# Designing a minibinder for an I36 peptidase inhibitor

The target is a peptidase inhibitor of family I36 from Nocardia mexicana.

Target sequence: MAVASAPVIAAAPAQAALECPYPNVCFYDDSGRRTGEFNDVTSEWQNIPPGAASHGARLAYNTRNDDVAYLRFEGGKQLCLPPGQVFDLSNGTLNGIRIAKSAKCE

Starting binder sequence: QEEEAEREFRFMRRFARRMLEDLEEREDSEEREEIKRELRELLREIEGGPSPSQVPEFFSKFNKIAKKFFKNQ

In silico complex, binder last:
Amino acid sequence: MAVASAPVIAAAPAQAALECPYPNVCFYDDSGRRTGEFNDVTSEWQNIPPGAASHGARLAYNTRNDDVAYLRFEGGKQLCLPPGQVFDLSNGTLNGIRIAKSAKCE
Amino acid sequence: QEEEAEREFRFMRRFARRMLEDLEEREDSEEREEIKRELRELLREIEGGPSPSQVPEFFSKFNKIAKKFFKNQ
Repeated sequence: MAVASAPVIAAAPAQAALECPYPNVCFYDDSGRRTGEFNDVTSEWQNIPPGAASHGARLAYNTRNDDVAYLRFEGGKQLCLPPGQVFDLSNGTLNGIRIAKSAKCE
Repeated sequence: QEEEAEREFRFMRRFARRMLEDLEEREDSEEREEIKRELRELLREIEGGPSPSQVPEFFSKFNKIAKKFFKNQ
């Protein structure tokens, strides 16, 4: 048996790299890697500072059904990510998230 | 302008390839096969060298496919 092309991966990946389990808001980098998951409903911003894996994330997916996620960017801009939506974040550098108890953007 | 568009197409291409790779490792289903077809078509269209002005059109297609992909996870 010639096994010269045997798989070089010593261990199987646990899950699909892209999966975002409910009730998370997930962030992904430029390579499509999931870099962060947030699920707390809060009245204050949850910071994503320089050096955090999700800082400057490229794409966001909100798995929730009834809660928007407000996203904050360097420079102070904000974006509302409605339930079930996938948004491109290329126009800014993500540095915060706040999940609210409202299904509609204010 | 052209540099920004190239970054956007590069992102869509890389992410679409990762979604396709993920689906190819999963058990086939009618919905997953449809998503794969849509991803392959998007990738083919991007390979055709679209103009920078087409970025919003392509990103709209990409977003629709990504939503299907994530809902099928």

All structures and binding effects here are computed estimates, which only experiments could confirm.

## Contacts along helices 1 and 3

The first variant is E8Y/K67A/K71R. In the binder's helix 1, Glu8 forms a salt bridge with target Arg58 and a hydrogen bond with target Ser90, while lying near the like-charged target Asp88. In helix 3, Lys67 rests on target Val86, and Lys71 grazes target Tyr61 and Gly84. The variant is predicted to bind more weakly than the starting design. No reliable complex is modelled. Losing the salt bridge is a plausible cause, but the substitutions cannot be separated.

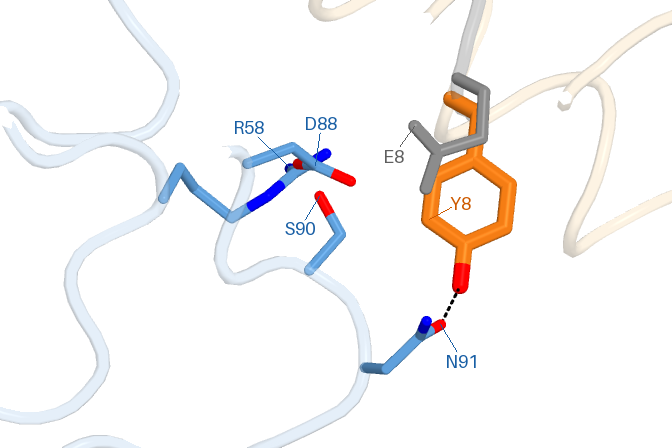
E8Y near target Arg58, Asp88, Ser90 and Asn91, with the old side chain in gray, the new one in orange and target residues in blue. Only one of the repeated predictions is pictured each time, with dashes for its possible hydrogen bonds; the text goes by what most predictions agree on, which may be fewer bonds.

R14K/R18K/F70M alters both helices. Binder Arg14 pairs with target Asp30, Arg18 hydrogen-bonds to the backbone of target Ser31 and lies against Gly32, and Phe70 covers target Leu18, Tyr28 and Tyr61. The predicted effect is negative, and the binder's placement becomes uncertain. The lysines preserve charge, whereas methionine gives up a flat ring that may suit the target's tyrosines.

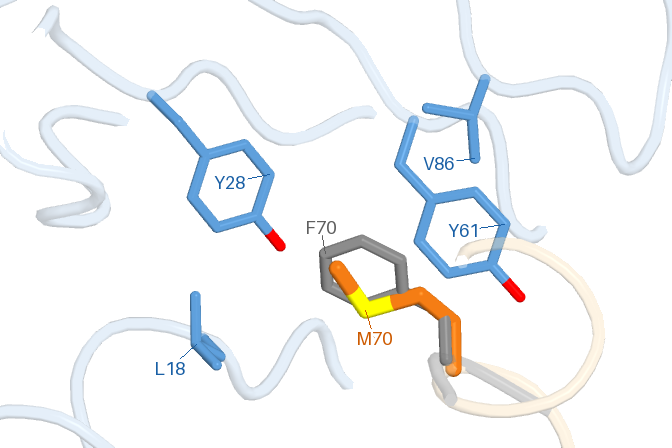
F70M beside target Leu18, Tyr28, Tyr61 and Val86.

R18A alone removes the binder side chain that reaches target Ser31 and Gly32. Predicted binding is about unchanged, so the starting design remains the running best. Ala18 only brushes target Leu18 and Ser31, which suggests that the arginine's hydrogen bond contributes little. Exposed polar groups can often bond to water just as well.

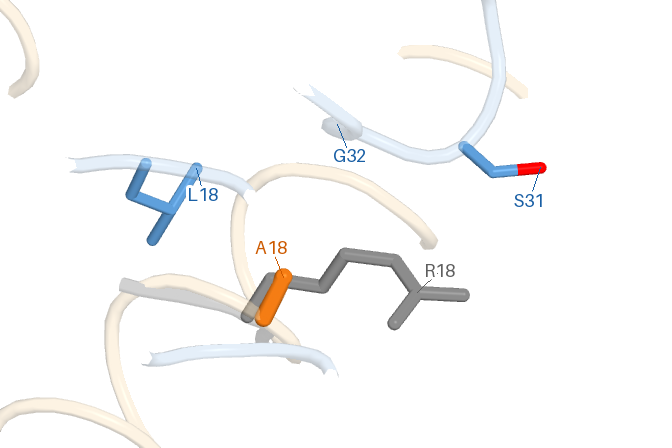
R18A beside target Leu18, Ser31 and Gly32.

F11L/R18K/F59E changes the same arginine and two binder rings: Phe11, which lies against target Arg58 and Leu59, and Phe59, which lies against target Asp88. This variant is inferior by the score and has no dependable binding position. Since binder position 18 tolerates alanine, suspicion falls on the other substitutions. Leucine offers less surface than phenylalanine, and glutamate would bring negative charge toward target Asp88.

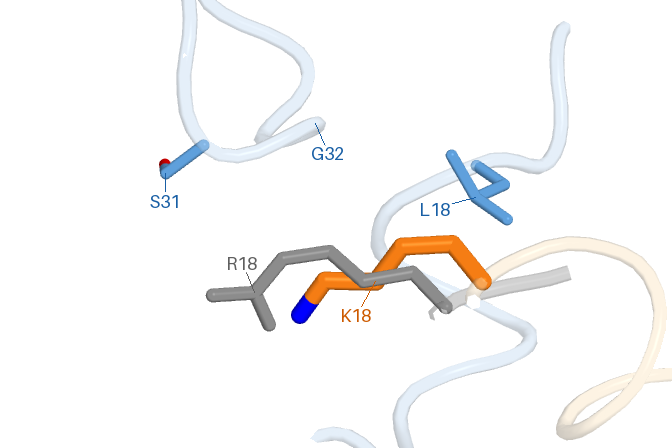
R18K beside target Leu18, Ser31 and Gly32.

## Helix 3 and the target surface around Val86

In E25Q/V55A/N63L, neither binder Glu25 in helix 1 nor Val55 in helix 3 has a lasting target contact, and Asn63 only skims target Val86. The variant is predicted to bind far more tightly and becomes the running best. The new side chains make no more contact than the old ones, but binder Phe59 now reaches target Arg58 and Phe70 reaches target Val86. Alanine and leucine favor helices more than valine and asparagine do, so helix 3 may be steadier or better seated. The contacts alone do not explain so large a gain.

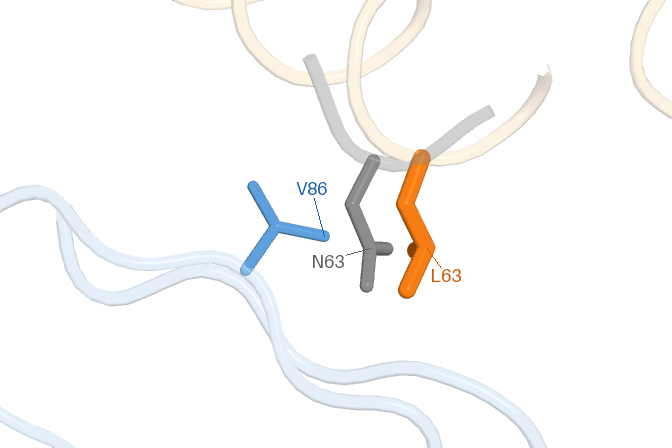
N63L beside target Val86.

On this new background comes F11L/K67A/F69K. Binder Phe11 now spans target Asp30, Arg58 and Leu59, Lys67 lightly touches target Gln85 and Val86, and Phe69 sits on target Leu18. The predicted effect is strongly negative, with no well-defined complex. Two aromatic contacts are disturbed together, and a charged lysine is probably a poor partner for the nonpolar target Leu18.

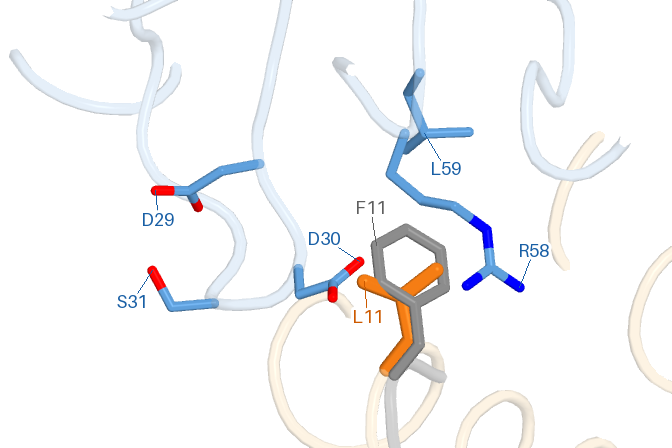
F11L among target Asp29, Asp30, Ser31, Arg58 and Leu59.

F11L/Q25Y/L63P replaces the same binder Phe11, along with Gln25, which has no steady partner, and Leu63, at the fringe of target Val86. It is predicted to bind much worse, and again no trustworthy complex emerges. Proline lacks the backbone hydrogen that a helix needs and could distort helix 3, so the loss cannot be assigned to F11L alone.

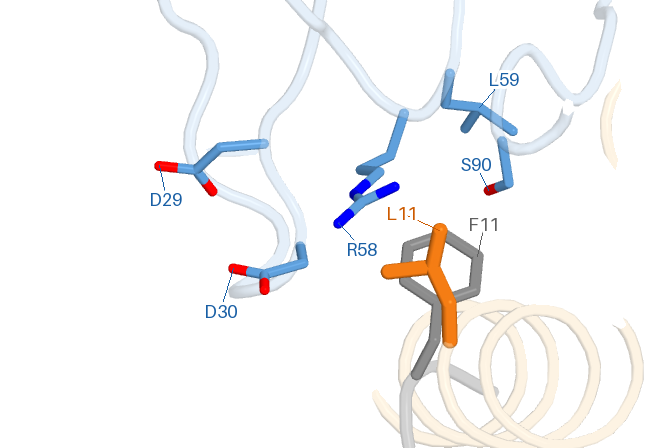
F11L near target Asp29, Asp30, Arg58, Leu59 and Ser90.

K71R/Q73R changes the binder's C-terminal end. Lys71 grazes target Tyr61, while Gln73, in the terminal loop, nestles against target Glu19 and Cys20 and hydrogen-bonds to the Cys20 backbone. The variant is far inferior by the score. Arg71 keeps the faint contact, but Arg73 abandons the glutamine's partners and merely brushes target Tyr22. The longer side chain probably fails to hold this end in place.

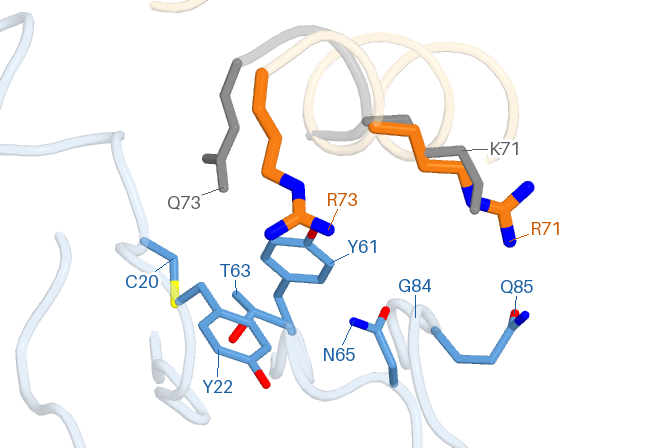
Q73R and K71R near target Cys20, Tyr22, Tyr61 and Gly84.

## The polar margins and the aromatic center

E4K/F59M replaces binder Glu4, in helix 1 and without a stable target contact, and Phe59, which rests on target Arg58 and Asp88. The predicted effect is positive, and this variant becomes the running best. Lys4 hydrogen-bonds to target Asn91, and Met59 keeps only the Asp88 contact. Elsewhere in the binder, Glu8 regains its bond to target Ser90 and Leu63 meets target Asp88, while Phe15 leaves target Leu59. The new polar contact or methionine's flexibility could help this edge settle, but neither substitution is tested alone.

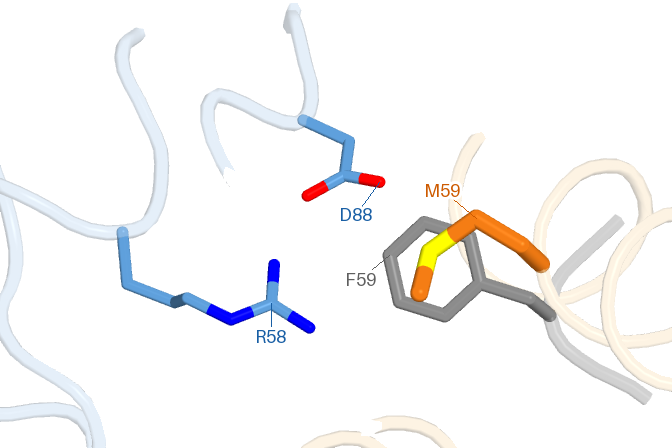
F59M beside target Arg58 and Asp88.

F15R/F69Y involves two binder rings that share target Leu18. Phe15, in helix 1, also touches target Tyr28 and Gly32. The variant is predicted to bind far more weakly, and its position on the target is unresolved. Placing arginine's charge on a largely nonpolar patch seems the harsher change, though the tyrosine hydroxyl may also matter.

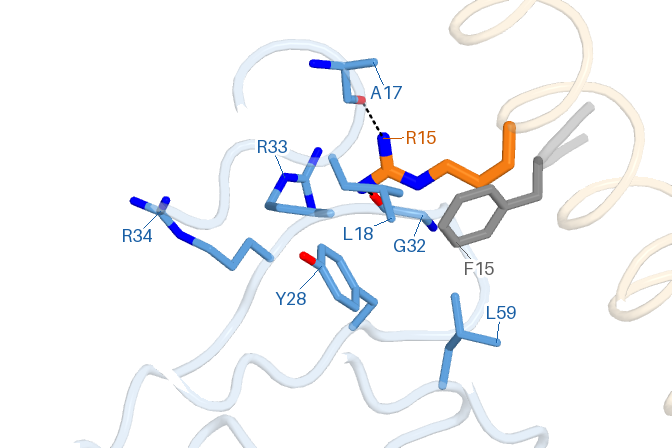
F15R near target Leu18, Tyr28, Gly32, Arg33 and Arg34.

K71R by itself exchanges a binder lysine that only grazes target Tyr61 and Gly84. The predicted effect is neutral, and the lysine stays. Arg71 adds a hydrogen bond to the backbone of target Gly84, apparently of little net value. This tolerance points to Q73R as the likelier cause of the loss in K71R/Q73R.

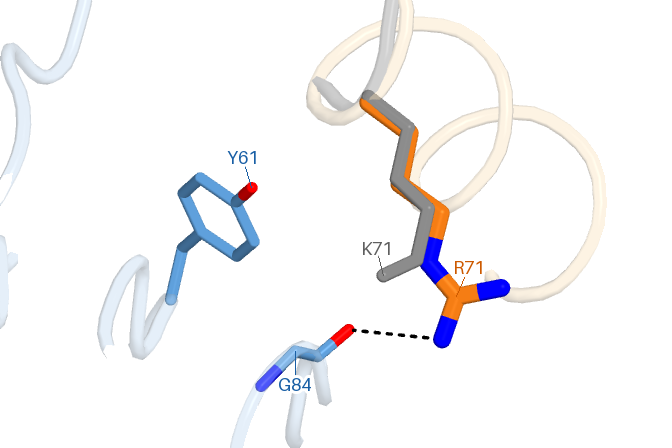
K71R beside target Tyr61 and Gly84.

K67R makes the same exchange one helical turn away, where binder Lys67 skims target Gly84, Gln85 and Val86. It is about level with the running best by the score and is not kept. Arg67 lies against target Gln85 and Val86 and hydrogen-bonds to both, the latter through its backbone. The cost of immobilizing a long side chain and shedding its water may cancel those gains.

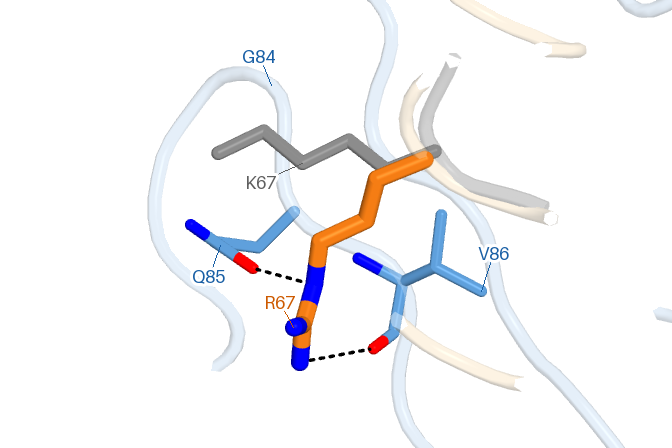
K67R beside target Gly84, Gln85 and Val86.

F11Y adds a hydroxyl to the binder ring that spans target Asp30, Arg58 and Leu59. The variant is predicted to bind worse. Tyr11 retains the first two partners but loses target Leu59. Binder Phe62 also loses that leucine, Phe70 loses target Val86, and Glu8 loses its bond to target Ser90. Accommodating the hydroxyl seems to shift the binder and loosen contacts well beyond the substitution.

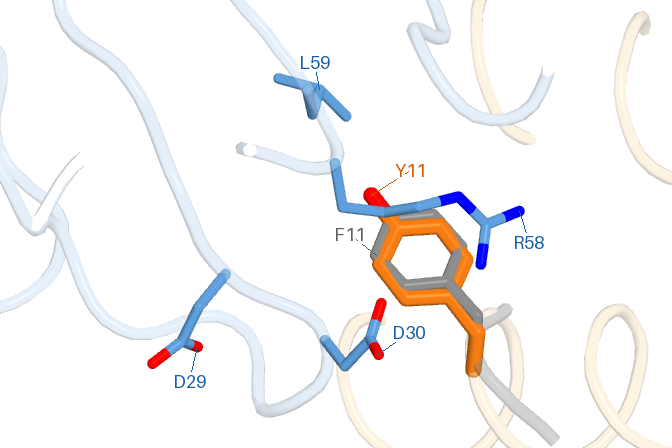
F11Y among target Asp29, Asp30, Arg58 and Leu59.

R26K/F62I/F70I alters binder Arg26, a loop residue with no consistent target contact, and two rings in helix 3. Phe62 sits on target Leu59, and Phe70 on target Tyr28, Tyr61 and Val86. The predicted effect is sharply negative, and no convincing complex forms in the model. Isoleucine is nonpolar too, but being shorter and branched near the backbone, it may neither fill these spaces nor support the helix as well.

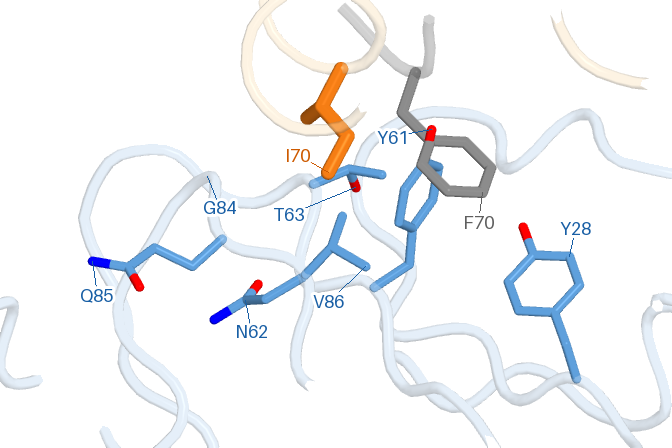
F70I near target Tyr28, Tyr61, Gly84 and Val86.

F70M isolates the binder ring that bridges target Tyr28, Tyr61 and Val86. This variant is predicted to bind more weakly. Met70 still touches both tyrosines but gives up target Val86, which binder Lys67 now contacts more closely. Binder Lys4 and Glu8 lose their hydrogen bonds to target Asn91 and Ser90, and Gln73 no longer rests against target Cys20. The broad, rigid ring probably helps fix the orientation of the whole binder.

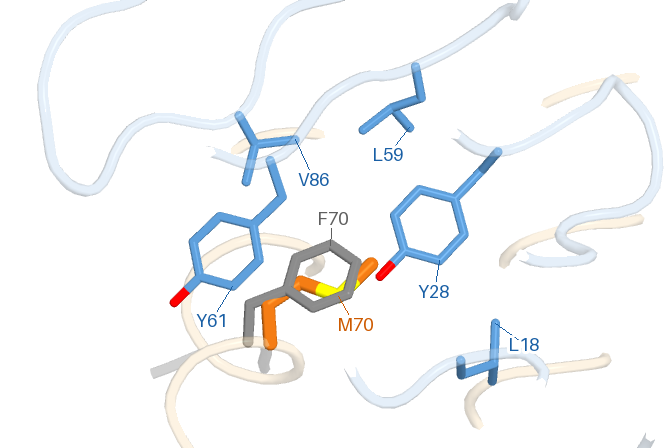
F70M near target Leu18, Tyr28, Leu59, Tyr61 and Val86.

## The surface around target Arg58 and Asp88

F11H/M59R replaces binder Phe11, over target Asp30, Arg58 and Leu59, and Met59, against target Asp88. The variant is predicted to bind far worse. Yet His11 hydrogen-bonds to the backbone of target Asp30 and still touches Arg58, Arg59 forms a salt bridge with target Asp88, and binder Phe15 regains target Leu59. Like tyrosine, histidine at position 11 loses target Leu59. The new polar bonds may not repay the lost nonpolar packing, although M59R could share the blame.

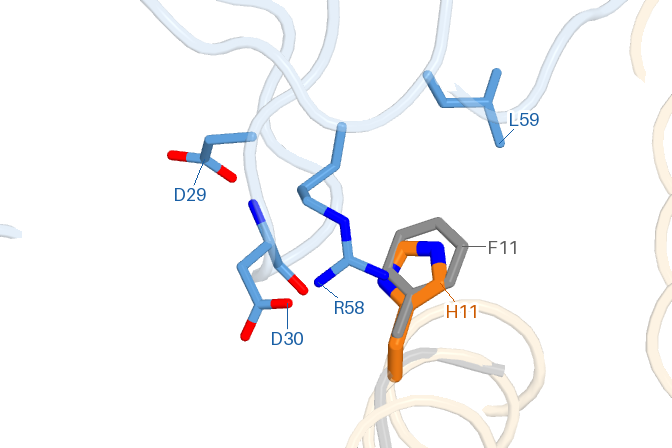
F11H among target Asp29, Asp30, Arg58 and Leu59.

E8D shortens the binder glutamate that pairs with target Arg58, hydrogen-bonds to target Ser90 and sits close to target Asp88. The variant is superior by the score and becomes the running best. Asp8 keeps the salt bridge but no longer approaches target Asp88 or bonds to Ser90. Binder Lys4 switches from target Asn91 to Ser90. The shorter side chain probably preserves the attraction while easing the repulsion.

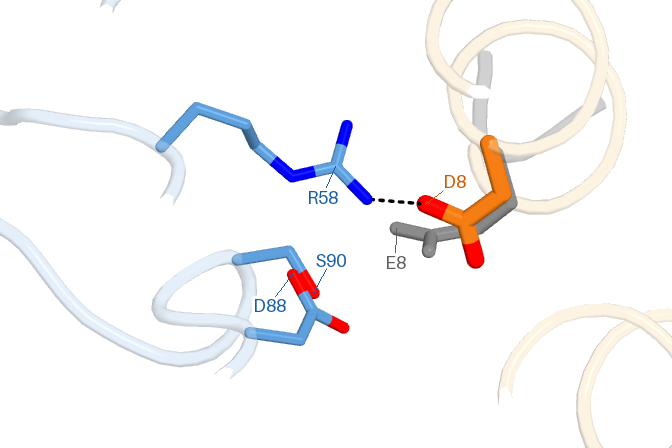
E8D beside target Arg58, Asp88 and Ser90.

## The interface as a whole

The best design overall carries E4K/E8D/E25Q/V55A/F59M/N63L. It is predicted to bind far more tightly than the starting design, and its interface is modelled with confidence.

Final binder sequence: QEEKAERDFRFMRRFARRMLEDLEQREDSEEREEIKRELRELLREIEGGPSPSQAPEFMSKFLKIAKKFFKNQ

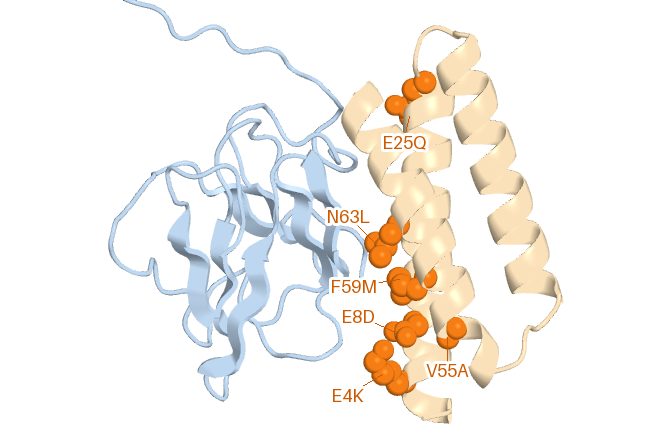
The final complex, with the target in pale blue, the binder in pale orange and the side chains that differ from the start as orange spheres.

The predictions favor a center built from binder phenylalanines. The clearest cases are Phe11, over target Asp30, Arg58 and Leu59, and Phe70, over target Tyr28, Tyr61 and Val86, where single substitutions weaken predicted binding. Phe15 and Phe69 on target Leu18, and Phe62 on target Leu59, also appear worth keeping, though they are changed only in combinations.

At the margins, the predictions favor a short acid at binder position 8, which reaches target Arg58 while avoiding Asp88, and glutamine at position 73, against the backbone of target Cys20. Lys4 with Met59, and Gln25 with Ala55 and Leu63, are supported only as groups. Binder position 18 tolerates alanine, and positions 67 and 71 accept either lysine or arginine.

The changes to avoid are smaller or more polar replacements for the central rings, negative charge near target Asp88, and probably proline in helix 3 or arginine at binder position 73. In these models, an extra hydrogen bond or salt bridge does not by itself improve a design, and preserving the aromatic packing appears to matter more.